The target is a chemotaxis phosphatase CheX-like domain-containing protein from Pseudomonadota.

Target sequence: MIISPNARDSLERMAVQGLRDAFARPDGGLPDVARVDDPGQGAGSHMVVLMIVSNHLRLVMALHVPDTAASRAYFVPQGLPAGTAAERDRVFRDALSERGNMCCGMVNRALGRFFRHTGMSTPHTIDSRSGPHLRALPHQHLAHFELAAGDAVIVRASLCVDAHEPLDFDWHDEAPAETAGELELF

Starting binder sequence: ESEKEEIIKYYLIIQVNFVKAIKKLNKLIENFKLSEESRKELKNMAEDIEKGRKKLKKIVKKLKE

Folding the sequences together gives this model.
């Protein structure tokens, strides 16, 4: 097995934490993040792809947004000019891409504790019909997540990891006990 | 239909490969001492690949449900 159970679980924890950080509301509200079996597809929505690459692995995150009032309200500040449908769609796509950058930026920093020379792509929008086909990408691990705010699904995300060598590491998203040494970190 | 789903599968694979190629070109530009001419040529290559990626997206978008 090229990805150990610890590494698999660590990668999922990184993704979940990245999603929570990226989709936190300004008031501190956090979405519920749950693992799901199916990536789903959002009719008339976009799929944003980001990639983290090193000599050790290729990690793809894909974000799918249903085209609903709840999803748009979550991403787009109230009070923006109405504009045309195309202009509203561009604002929505840009907001999703920015949230993808935030999520993958956190994951990339977490991976940097274990791997040298990781690099993150810019966000790329692709046809959302691609979601059901993520399993066709080279991978040893594929997981899907659903983000909800209250009862409304706002985002689905997928984590697709192709390992170039055996991976074994253990990452946790919590800060352990504080010590006097923490004053050295800023 | 099965053929349309196969086209979408190739599309995904190609798109992901384009994204990887762009990232590798940018790392080459950032991490090595290159002449200004070579740096400019590599940037142009990355831009051309992005243009191709967008063209492929438009072609596939025309596929009907």
């Amino acid at each position: 097995m090229i990805i150990s159970p610890n590494a698999r679980d660590s990668l999922e924890r990184m993704a979940v934490q990245g999603l929570r950080d990226a989709f936190a509301r300004p008031d501190g509200g956090l979405p519920d993040v749950a693992r799901v079996d199916d990536p789903g597809q959002g009719a008339g929505s976009h799929m944003v792809v980001l990639m983290i690459v090193s000599n050790h692995l290729r990690l793809v995150m894909a974000l799918h947004v249903p085209d609903t009032a709840a999803s748009r309200a979550y991403f787009v500040p109230q009070g923006l000019p109405a504009g045309t449908a195309a202009e509203r769609d561009r604002v929505f796509r840009d907001a999703l891409s920015e949230r993808g950058n935030m999520c993958c930026g956190m994951v990339n920093r977490a991976l940097g504790r274990f791997f040298r020379h990781t690099g993150m792509s810019t966000p790329h929008t692709i046809d959302s019909r691609s979601g059901p086909h993520l399993r066709a990408l080279p991978h040893q691990h594929l997981a899907h997540f659903e983000l909800a705010a209250g009862d409304a699904v706002i985002v689905r995300a997928s984590l697709c990891v192709d390992a170039h060598e055996p991976l074994d590491f253990d990452w946790h998203d919590e800060a352990p006990a504080e010590t006097a040494g923490e004053l050295e970190l800023f | 239909e099965s053929e349309k789903e196969e086209i979408i599968k190739y599309y995904l694979i190609i798109q992901v490969n384009f994204v990887k190629a762009i990232k590798k070109l940018n790392k080459l530009i950032e991490n090595f001492k290159l002449s200004e001419e070579s740096r400019k040529e590599l940037k142009n290559m990355a831009e051309d690949i992005e243009k191709g990626r967008k063209k492929l997206k438009k072609i596939v978008k025309k596929l009907k449900e």

All structures and outcomes here are computed, not measured.

What happens to affinity for the target when Y11->F is introduced into the binder?

Prediction: Affinity falls sharply. Y11, on the binder's first helix, rests against target I126 and D127 and hydrogen-bonds to the D127 backbone. Phenylalanine lacks the hydroxyl, which may be why this variant cannot be placed reliably on the target.

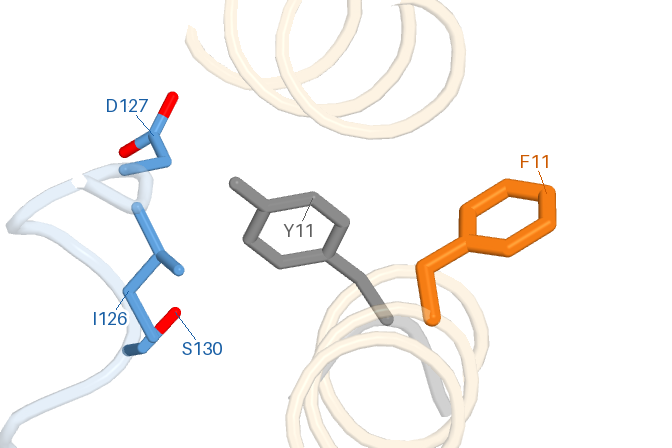
Y11->F overlaid on the parent's pose near target I126, D127 and S130, with the old side chain gray, the new one orange and target residues blue. Throughout, dashed lines are the polar contacts of just the one model drawn; the discussion ignores those that don't recur across predictions.

Does E65->P tighten or loosen the modelled complex?

Prediction: Neither; it is essentially unchanged. The binder's terminal residue only grazes target R129, whether glutamate or proline. The parent sequence stays.

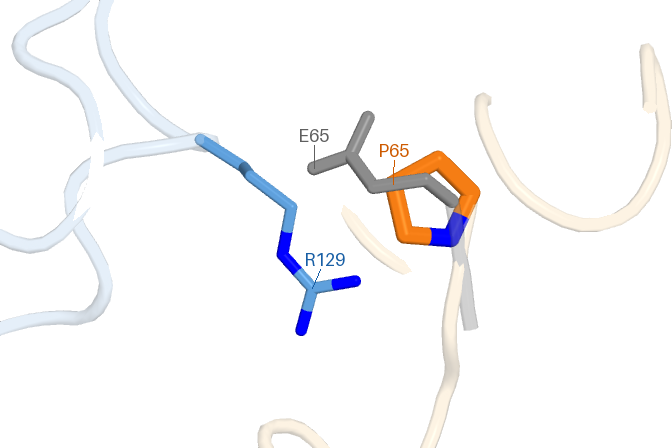
E65->P beside target R129.

Is the interaction likely to be reinforced by Y11->L together with L12->W?

Prediction: No, likely badly undermined. Binder L12 nestles among target S130, H133, L134 and L137. Tryptophan may crowd that site, while leucine at 11 gives up the polar ring. No dependable pose emerges, and either swap could be responsible.

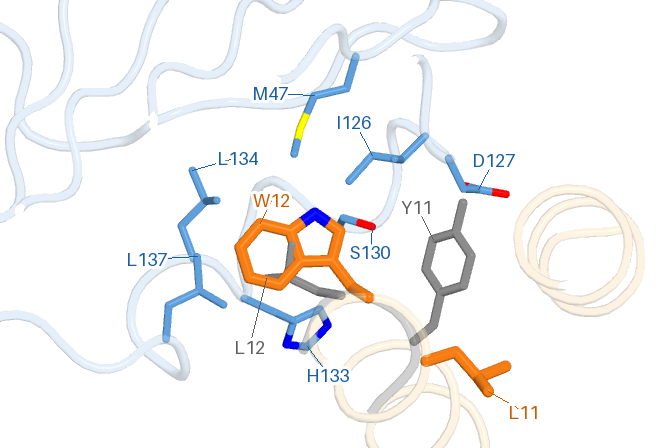
Y11->L and L12->W overlaid on the parent's pose near target I126, D127, H133 and L134.

Should the variant with E50->D and L63->M bind worse than the parent sequence?

Prediction: Yes, worse. On the binder's second helix, E50 brushes target H124, and L63 hydrogen-bonds through its backbone to target R129. The variant's placement is uncertain, and these contacts do not explain the loss.

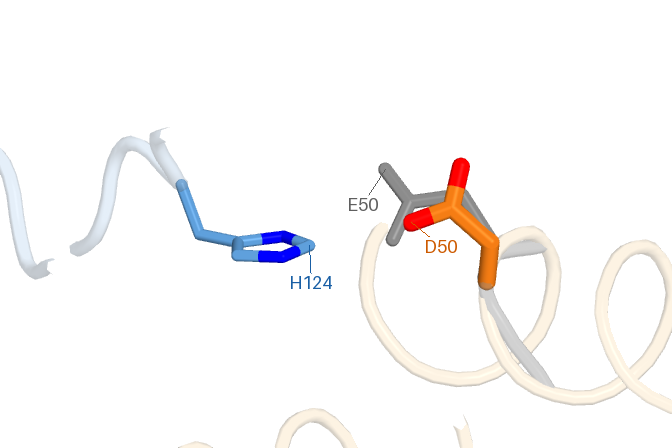
E50->D overlaid on the parent's pose near target H124.

How does affinity respond to K23->L?

Prediction: Affinity rises. On the first helix, K23 lies against target G119 and M120 and hydrogen-bonds to the M120 backbone. Leucine forfeits that bond but adds packing against target V53 and S121, suggesting that this patch prefers a nonpolar side chain. Although some contacts with target T125 and I126 disappear, the swap is carried forward.

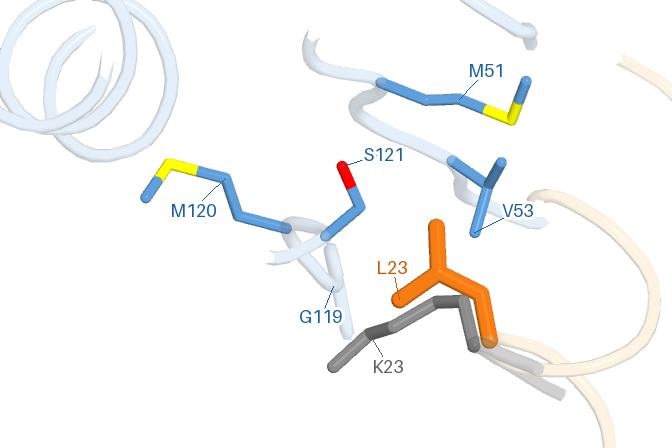
K23->L among target M51, V53, G119, M120 and S121.

In the model, does L12->I make the complex tighter or looser?

Prediction: Neither. Isoleucine, similar in size and equally nonpolar, meets the same target residues: S130, H133, L134 and L137. Binder I13 also reaches target A136, without evident benefit. The parent sequence keeps L12.

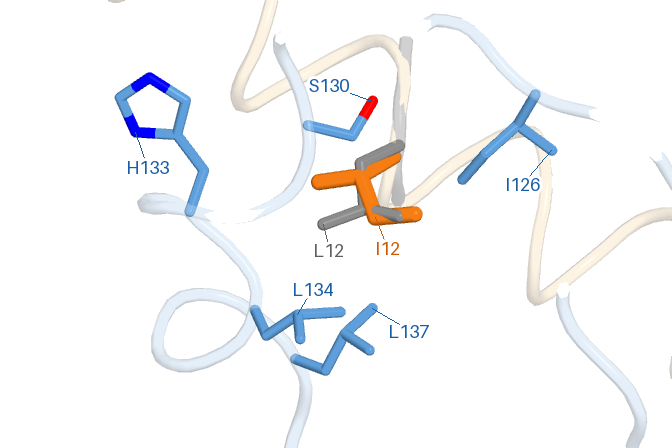
L12->I among target S130, H133, L134 and L137.

Is L12->S likely to strengthen the interaction?

Prediction: No, it likely weakens it greatly, leaving no trustworthy pose. Small, polar serine probably cannot replace leucine's packing against target H133, L134 and L137, as isoleucine can.

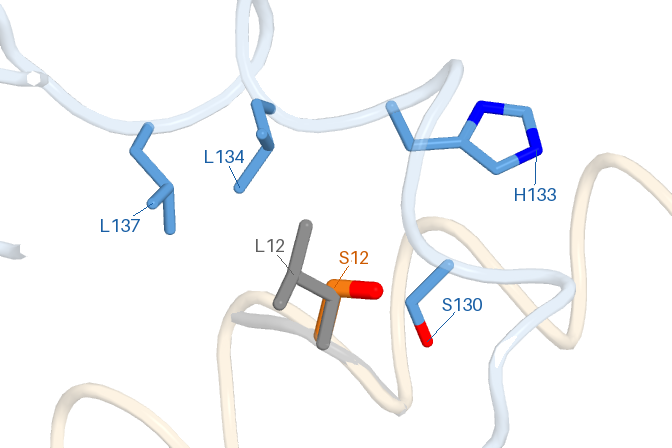
L12->S overlaid on the parent's pose near target S130, H133, L134 and L137.

Should pairing V16->M with V19->T give poorer binding than the parent sequence?

Prediction: Yes, far poorer. Both first-helix valines touch target M51, with V16 also meeting target L137 and V19 target H124. Methionine adds length and threonine adds polarity. Either could disturb this packing, but the variant's structure is too uncertain to tell.

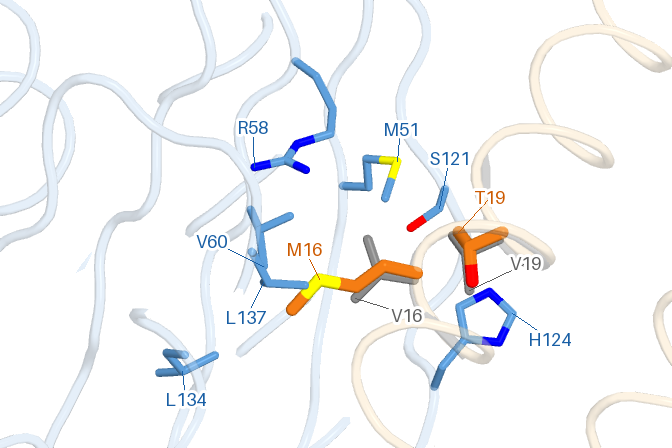
V16->M and V19->T overlaid on the parent's pose near target M51, H124 and L137.

What happens to affinity when K9->L and Y11->F are introduced together?

Prediction: Affinity falls steeply, and the binder has no clear placement. In the parent sequence, K9 lies along target H133 and A136. Since Y11->F alone is already very damaging, this says little about leucine at 9, except that it offers no rescue.

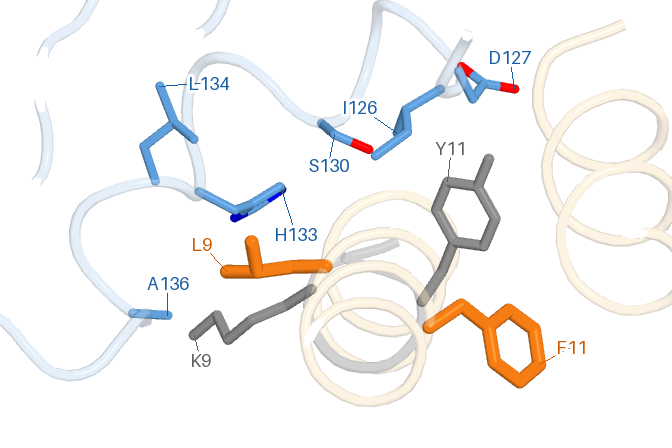
K9->L and Y11->F overlaid on the parent's pose near target I126, D127, H133 and A136.

Does R53->V tighten or loosen the computed complex?

Prediction: It loosens it greatly. Binder R53 reaches from the second helix to pack against and hydrogen-bond with target H124. The variant yields no reliable pose, plausibly because valine's short, nonpolar side chain cannot make that link.

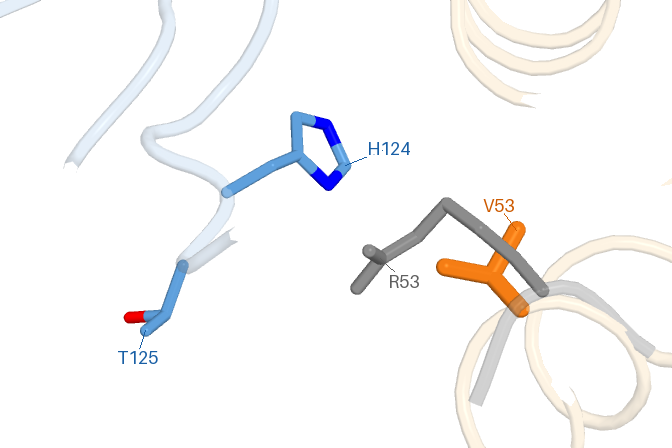
R53->V overlaid on the parent's pose near target H124 and T125.

Is the interaction likely to be reinforced by K20->D?

Prediction: Yes, likely strongly reinforced. K20, on the first helix, leans on target M51, whereas aspartate forms a salt bridge with target R58. Binder N17 also gains a hydrogen bond to that arginine. Replacing a positive charge with a negative one near R58 probably explains the gain. D20 joins L23 in the parent sequence.

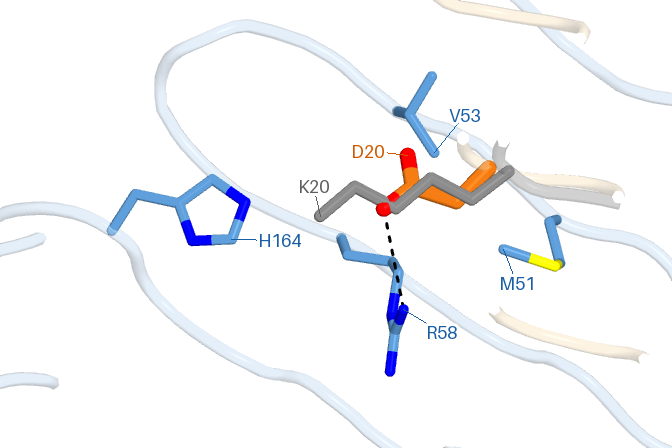
K20->D near target M51, V53, R58 and H164.

Should the K27->I variant bind worse than the parent sequence?

Prediction: No, it should bind better. Late in the first helix, K27 touches target H117 and T118 and hydrogen-bonds to the T118 backbone. Isoleucine loses the bond but extends the packing to target V53 and G119, while binder K24 and F32 pick up target V53 and H117, respectively. Broader packing seems to outweigh the lost bond, and the swap is kept.

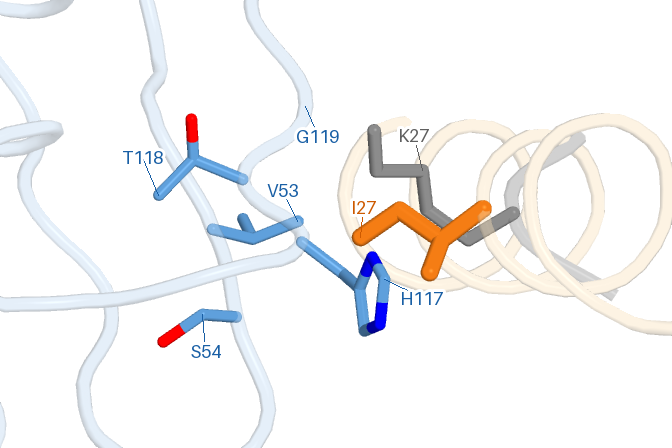
K27->I among target V53, H117, T118 and G119.

What becomes of affinity with both I27->T and K64->S?

Prediction: Affinity holds about steady. Of isoleucine's target partners, threonine retains only H117. On the second helix, S64 gains a hydrogen bond to target R129 as binder L63 loses its own. Gains and losses may cancel, or each may be small. Neither swap is kept.

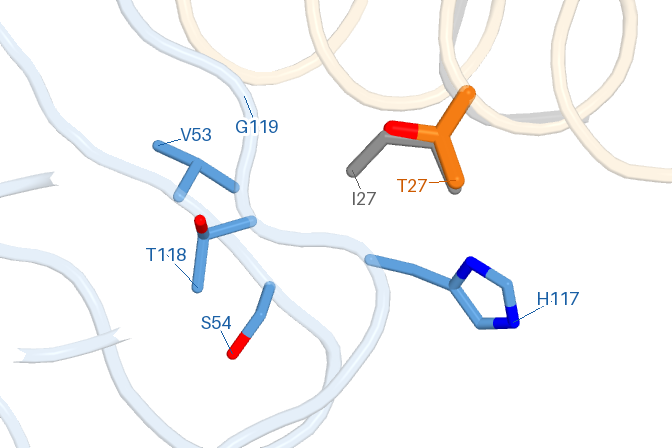
I27->T near target V53, H117, T118 and G119.

In the model, does Y11->H combined with K64->L tighten or loosen the complex?

Prediction: It tightens the complex. In the parent sequence, Y11 now touches target D127 without its original hydrogen bond. Histidine instead settles against target I126, which binder L12 also reaches. L64 only skims target D127 and R129, and binder L63 loses its bond to R129. Given the phenylalanine result, position 11 may favor a ring with a polar group, but neither swap is tested alone. Both are carried forward.

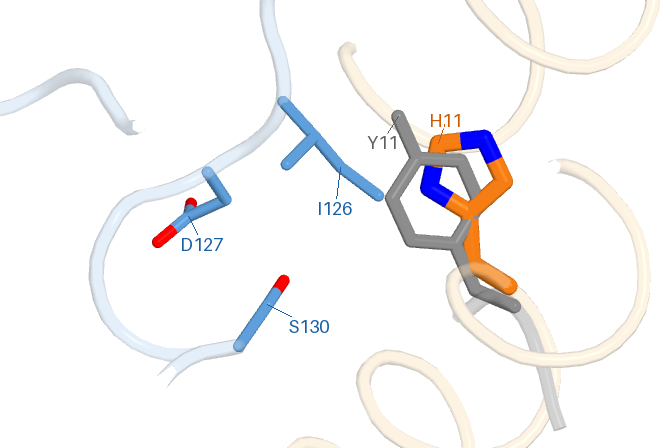
Y11->H beside target I126, D127 and S130.

Is V16->W likely to reinforce the interaction?

Prediction: No, likely severely undermined. Tryptophan keeps valine's contacts with target M51, R58 and L137 and adds V60 and P138. However, binder N17 loses its hydrogen bond to target R58, and binder K24 ends up near that like-charged arginine. The bulky ring may upset the polar arrangement there.

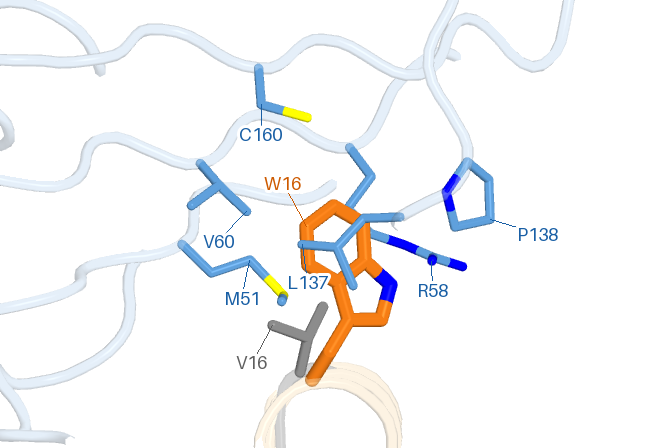
V16->W among target M51, R58, V60, L137 and P138.

Should the E50->D variant bind less well than the parent sequence?

Prediction: No, about the same. Neither acid makes lasting contact with the target, and E50 stays. This points toward L63->M as the cause of the earlier paired loss, though the parent sequence has since changed.

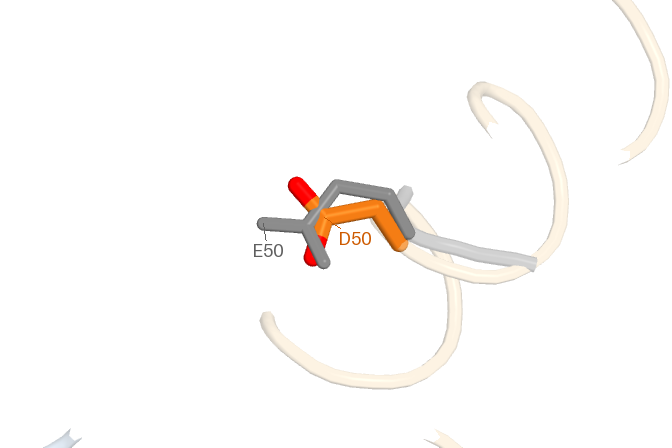
E50->D, with no target residue close enough to draw.

What happens to affinity when L23->F is introduced?

Prediction: Affinity falls sharply. Phenylalanine still meets target V53, G119, M120 and S121 but loses M51, and binder I27 comes away from target V53, H117 and T118. The larger ring probably fits poorly and displaces its neighbor, so being nonpolar appears insufficient here.

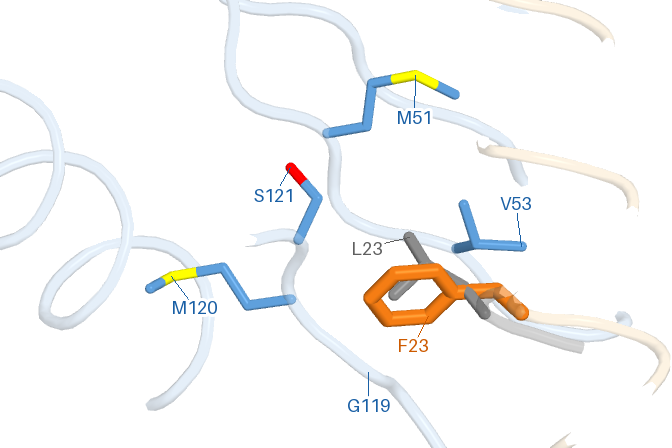
L23->F among target M51, V53, G119, M120 and S121.

The best variant overall carries Y11->H, K20->D, K23->L, K27->I and K64->L. Its interface is confidently modelled, and it is predicted to bind far better than the starting binder.

Its sequence: ESEKEEIIKYHLIIQVNFVDAILKLNILIENFKLSEESRKELKNMAEDIEKGRKKLKKIVKKLLE

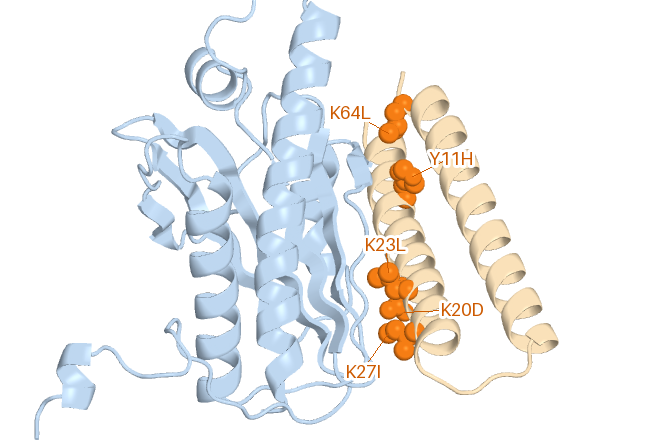
The whole final complex, with the target pale blue, the binder pale orange and side chains that differ from the start as orange spheres.

Against this target, the predictions favor a first helix lined with moderately sized aliphatic side chains. That means leucine or isoleucine at 12 against target H133 and L134, valines at 16 and 19 around target M51, and leucine at 23 and isoleucine at 27 over target V53 and the loop from H117 to S121. They also favor aspartate at 20 facing target R58, arginine at binder position 53 reaching target H124, and histidine or tyrosine at 11 near target I126 and D127. Binder positions 50 and 65 tolerate the swaps tried.

The predictions argue against large aromatic rings at binder positions 16 and 23, serine at 12, phenylalanine at 11, valine at 53, and lysine at 20, 23 or 27. They favor side chains that fit their patch while leaving neighboring contacts intact.